# Fitting a nanobody to TFB5

Our starting design was a 125-residue nanobody, modelled with its CDR2 and adjoining framework lying along the first strand of TFB5, a subunit of the general transcription and DNA repair factor IIH. Every structure and outcome here was computed, so take them as likely predictions that no measurement has checked.

The target: MVNVHKGVLVECDPAMKQFLLYLDETMALGKKFILKDLDDTHVFILAEVVHTLQERVGELMDQNSFPITQK

The starting binder: DVQLVESGGGLVQPGGSLRLSCAASGFISIIYWMGWFRQAPGKEREFIGAIIISDGDLYYAVSEKGRFTISRDNSKNTLYLQMNSLRPEDTAVYYCAAGERRGGRLHPKRGYRYWGQGTLVTVSS

This is the structural model for those sequences.
């Protein structure tokens, strides 16, 4: 049976991709949010975490540079 | 390298249906995912959905309201987008895309994606 998922595709550079994997692995946002790791620059995530993730990235950009681009 | 060619676009009335096709050719064994995007005039490119080649699992954008269905014919290396209940806001150029998994030995550069030239869908009375 084919599984069907709904979410948001995130396009980002490889460094940001590794940061997102870290946040997911450590449950830093309180839950697992990555539905599929597509490639070095694409990851499919739960829609409900998009706002939280954008805020967390913005906070870190004040301390370091981690660009994120949604598609 | 991989070539993607979309077809099936055209003019359709609101409420109508259309099926887009994307034929993949070339070194297709490196493809990990295929998907559909669209870009309306004056807007950013929008993700519609993708299929994982190895297991057939489907990933749709939450903005998709269930009117579009992605499927694939493995024997023909062809990806389909079935669009139903079309509305004027669905007017866009629809692009097929395919991606490699992390640039293997045959493609050491990261992030390679392949794009078709697009097929125009116009929904208008």

Numbering is sequential along each chain, with no antibody scheme. Binder residues L58, Y60 and V62 paired backbone to backbone with the target's N3, H5 and G7. The binder's F37 and F47 covered target L9, while Y32 and W33 in CDR1 rested on target L38. CDR3 reached toward the target's acidic E11, D37 and D40.

## 1. L58P and G111F

On the matter of L58P with G111F, predicted binding suffered badly. L58 in CDR2 had nestled against the target's V2 and V4, and G111 in CDR3 had grazed its T41. Afterward, no reliable pose emerged. Proline lacks a backbone NH and may have broken the strand pairing, but the bulky phenylalanine could also be responsible.

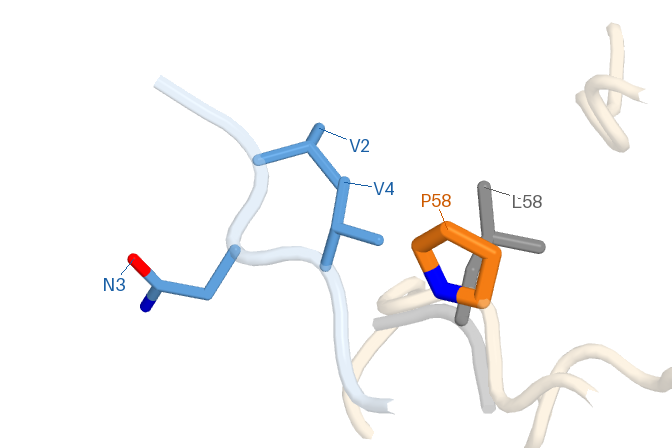
L58P beside target V2, N3 and V4, with the old side chain gray, the new one orange and target residues blue. Only one of the repeated predictions is pictured each time, with dashes for its possible hydrogen bonds; only those that persist from model to model count as bonds in the text.

## 2. G56M

As far as modelled binding went, G56M was neutral. Glycine and methionine at this CDR2 position both merely brushed the target's V2, so the longer side chain apparently found little to hold. We kept the starting design.

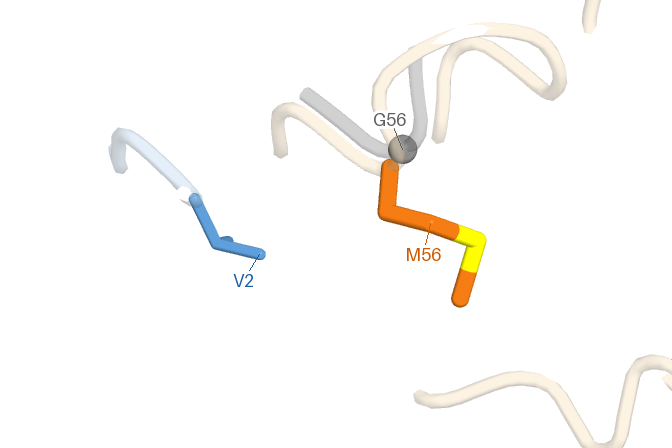
G56M beside target V2.

## 3. Y32W and W33L

Here was the call for Y32W with W33L: predicted binding was down. Both original CDR1 rings had leaned on the target's L38, and the mutant could not be placed with confidence. Both replacements were hydrophobic, so shape may matter here, though we cannot separate the mutations.

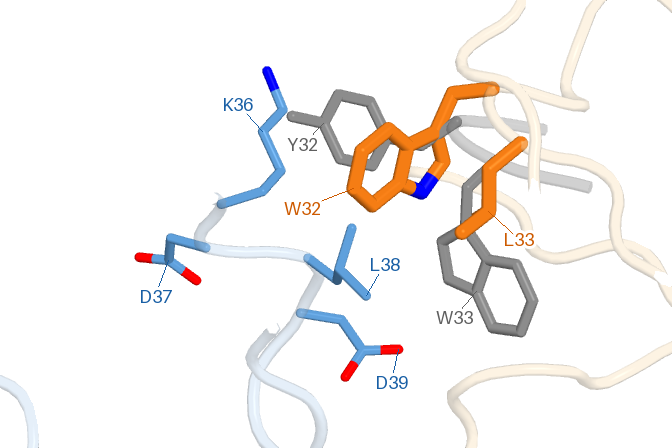
Y32W and W33L with target K36, D37, L38 and D39.

## 4. Y59S

Bearing Y59S, the binder was expected to bind far less strongly. This CDR2 tyrosine had lain across the target's H5, L35, K36 and F44; with serine, the pose became uncertain. Serine retains a hydroxyl, but presumably could not replace the ring's broad packing surface.

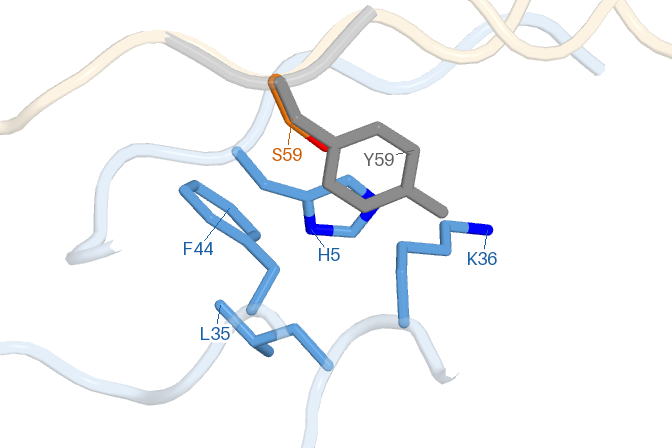
Y59S with target H5, L35, K36 and F44.

## 5. R102L

Relative to the best design so far, R102L made an equivalent binder in the predictions. R102 in CDR3 had formed salt bridges with the target's D37 and D40, whereas leucine only skimmed D40. The arginine also sat near the target's positive K17, so lost attraction and relieved repulsion may have cancelled.

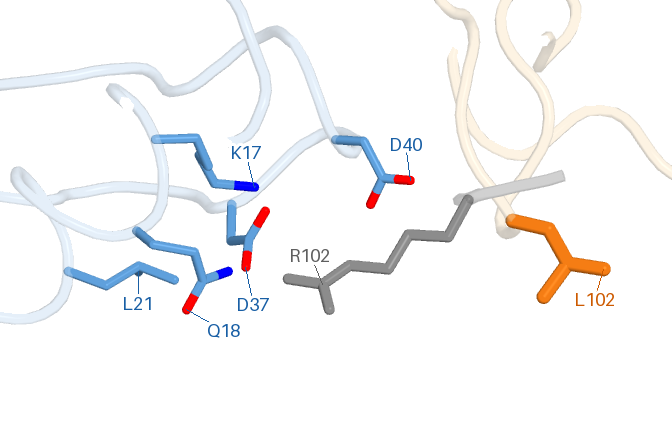
R102L with target residues including K17, D37 and D40.

## 6. Y32E

With Y32E, computed binding was essentially unaffected. The CDR1 tyrosine's packing against target L38 gave way to a glancing contact with target K36. That ring therefore seemed dispensable in the starting design.

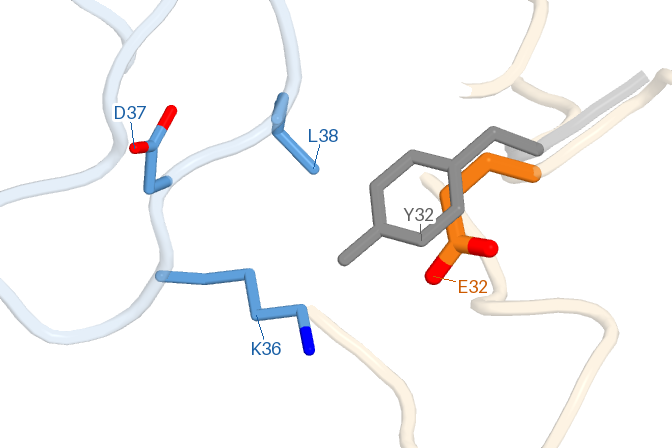
Y32E with target K36, D37 and L38.

## 7. D57Q

For predicted binding, D57Q was detrimental. D57 in CDR2 had rested against the target's N3 and hydrogen-bonded to its backbone, and glutamine left no trustworthy pose. The short, charged aspartate may be better suited to accepting that bond.

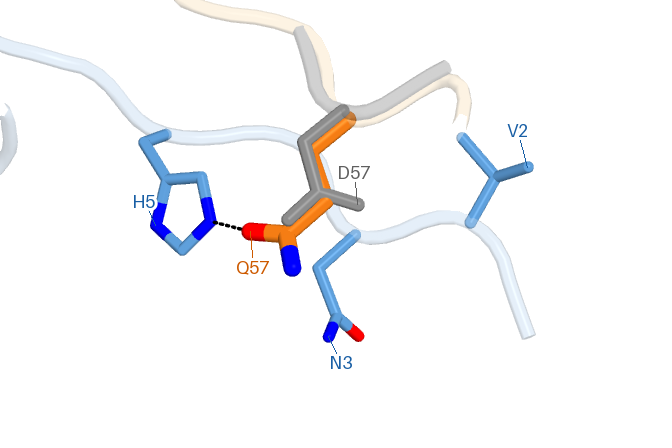
D57Q with target V2, N3 and H5.

## 8. W33M and L58N

The call for W33M with L58N was that modelled binding fell sharply. W33 had covered the target's L38, and L58 its V2 and V4; the mutant had no dependable placement. Lost hydrophobic packing is a plausible cause, but neither mutation was tried alone.

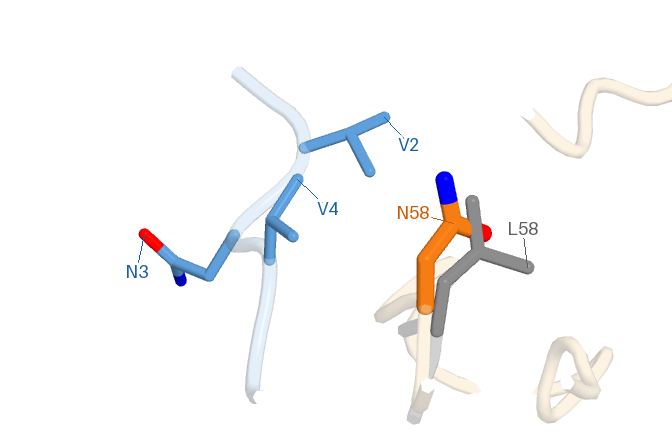
L58N with target V2, N3 and V4.

## 9. R101I

Carrying R101I, the binder was predicted to bind about as strongly as before. Neither residue at this CDR3 position made lasting contact with the target. Our starting design remained the best design so far.

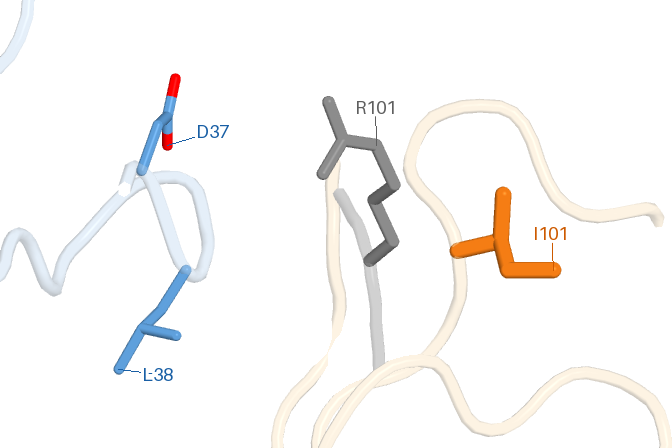
R101I with target D37 and L38.

## 10. R113S

Compared with the best design so far, R113S gave a better predicted binder. In CDR3, R113 had formed a salt bridge with the target's E11, hydrogen-bonded to its T41 and pressed against its H42. Serine instead hydrogen-bonded to target D39 and H42, and binder Y32 gained packing against target K36. A small polar residue may have let the loop settle more comfortably, even at the cost of a salt bridge. R113S was carried forward.

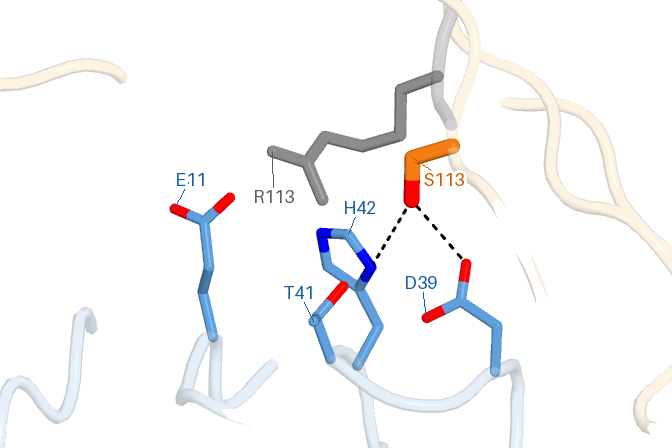
R113S with target E11, D39, T41 and H42.

## 11. Y112L

As for Y112L, expected binding was about the same. Tyrosine and leucine at this CDR3 position each only grazed the target's D39, suggesting that the ring contributed little. The mutation was not kept.

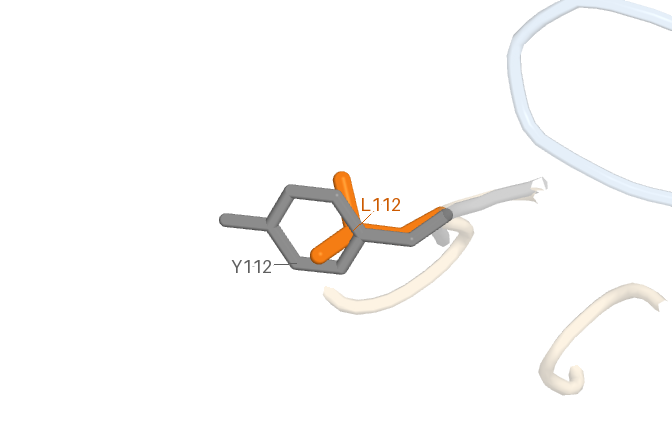
Y112L, with no target residue close enough to draw.

## 12. G99A

As far as computed binding went, G99A was beneficial. Both residues at this CDR3 position lightly touched the target's D39, and binder Y32 lost its packing against target K36, so the contacts do not explain the gain. Alanine may have stiffened the loop. G99A joined R113S in the best design so far.

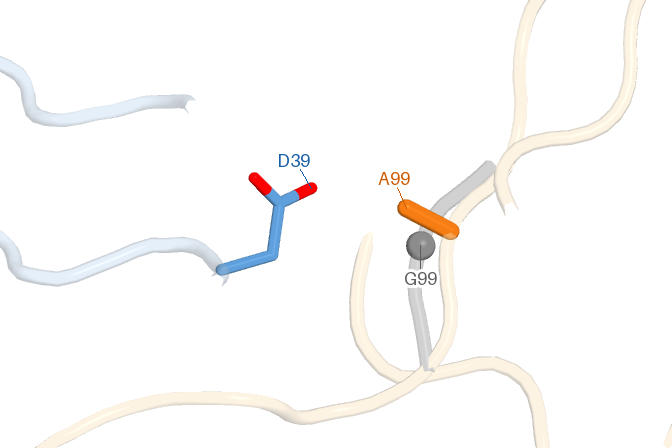
G99A beside target D39.

## 13. Y59A and R102H

For Y59A with R102H, the prediction was that binding went down. Y59 had packed against the target's H5, K36 and F44, and alanine kept only F44. R102 had lain against target D39 and D40, while histidine just brushed D40. The pose shifted, and a new salt bridge from binder D57 to target K36 evidently did not compensate. The earlier Y59S result makes the missing ring a suspect, although R102H may have contributed.

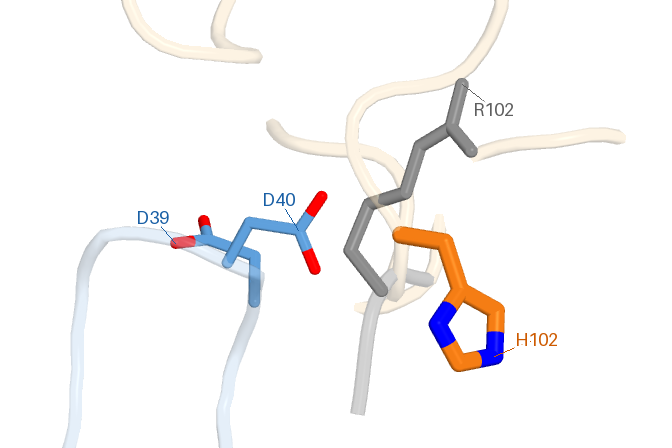
R102H with target D39 and D40.

## 14. I30N and S54K

Bearing I30N and S54K, the binder was modelled to bind more strongly. Neither position, in CDR1 and CDR2 respectively, touched the target consistently before or after, although binder Y32 regained its packing against target K36. The cause is unclear from these contacts, and neither mutation can take the credit alone. Both were carried forward.

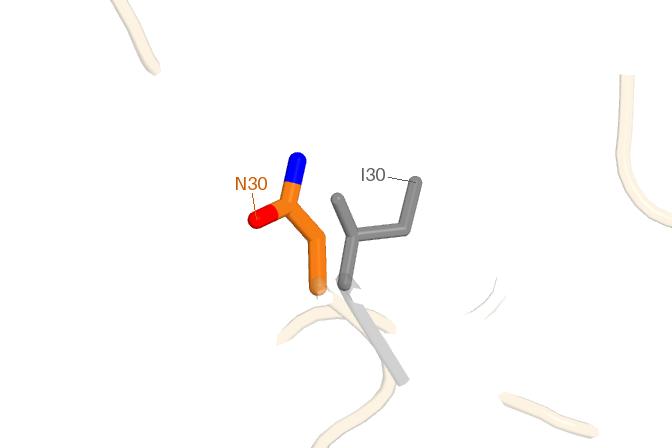
I30N, with the old binder laid onto the new pose and no target residue close enough to draw.

## 15. E100I

Against the best design so far, E100I made a much poorer predicted binder. E100 in CDR3 had only skimmed the target's D39, and isoleucine made no persistent contact. The larger changes were in CDR1: W33 lost a hydrogen bond to target D39, and Y32 moved its packing and hydrogen bonding from target K36 to D39. The glutamate may have helped organize the neighboring loops, and it stayed.

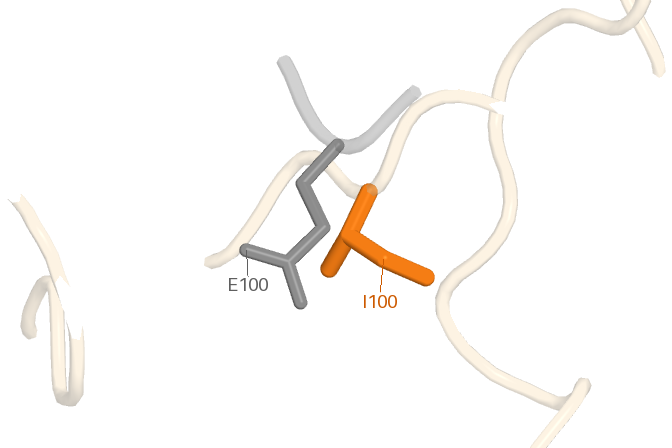
E100I, with no target residue near enough to show.

## 16. K109G

On the matter of K109G, computed binding suffered. This CDR3 lysine had lightly touched the target's P14 and D40. Glycine lost those contacts, although binder R102 gained packing against target D39. Removing a positive charge near an acidic patch, or loosening the loop, could explain the decline.

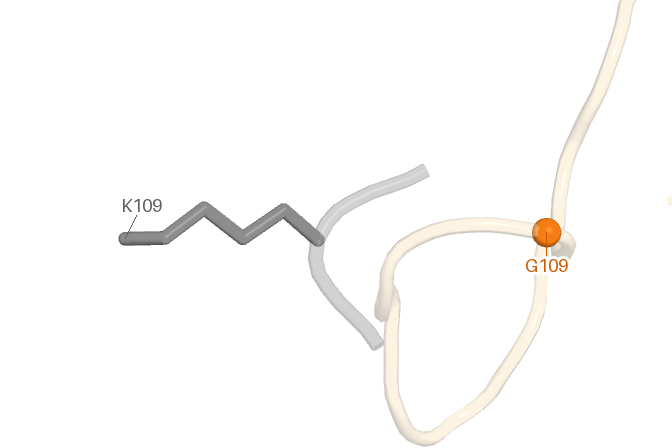
K109G, with the old binder laid onto the new pose and no target residue near enough to show.

## What this target wants

The best design overall came from design 14. It carried I30N, S54K, G99A and R113S, had a confidently modelled interface, and was predicted to bind far better than the start.

The final binder: DVQLVESGGGLVQPGGSLRLSCAASGFISNIYWMGWFRQAPGKEREFIGAIIIKDGDLYYAVSEKGRFTISRDNSKNTLYLQMNSLRPEDTAVYYCAAAERRGGRLHPKRGYSYWGQGTLVTVSS

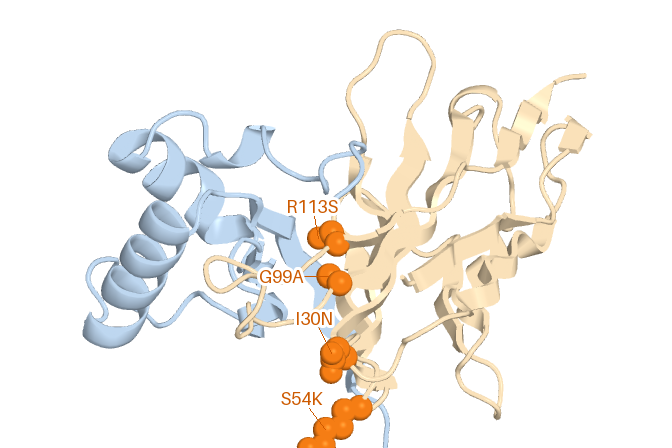
The final complex, with the target pale blue, the binder pale orange and side chains that differ from the start as orange spheres.

So what did the predictions favor? First, a binder that paired with the target's first strand through the backbones of L58, Y60 and V62, supported by a short acidic side chain at 57 and a broad aromatic ring at 59. Hydrophobic cover also persisted, with binder F37 and F47 over target L9, and Y32 and W33 over target L38.

Second, they favored a CDR3 with alanine at 99, glutamate at 100, lysine at 109 and a small polar residue at 113. In the final model, binder R101, R102, G103, R110 and G111 gathered around the target's D40.

The predictions argued against shrinking binder Y59, swapping D57 for glutamine and, on the evidence of paired mutations only, replacing W33 or L58. They also warned against treating lightly touching residues as free to change, since losing binder E100 or K109 cost more than giving up the salt bridges of R102.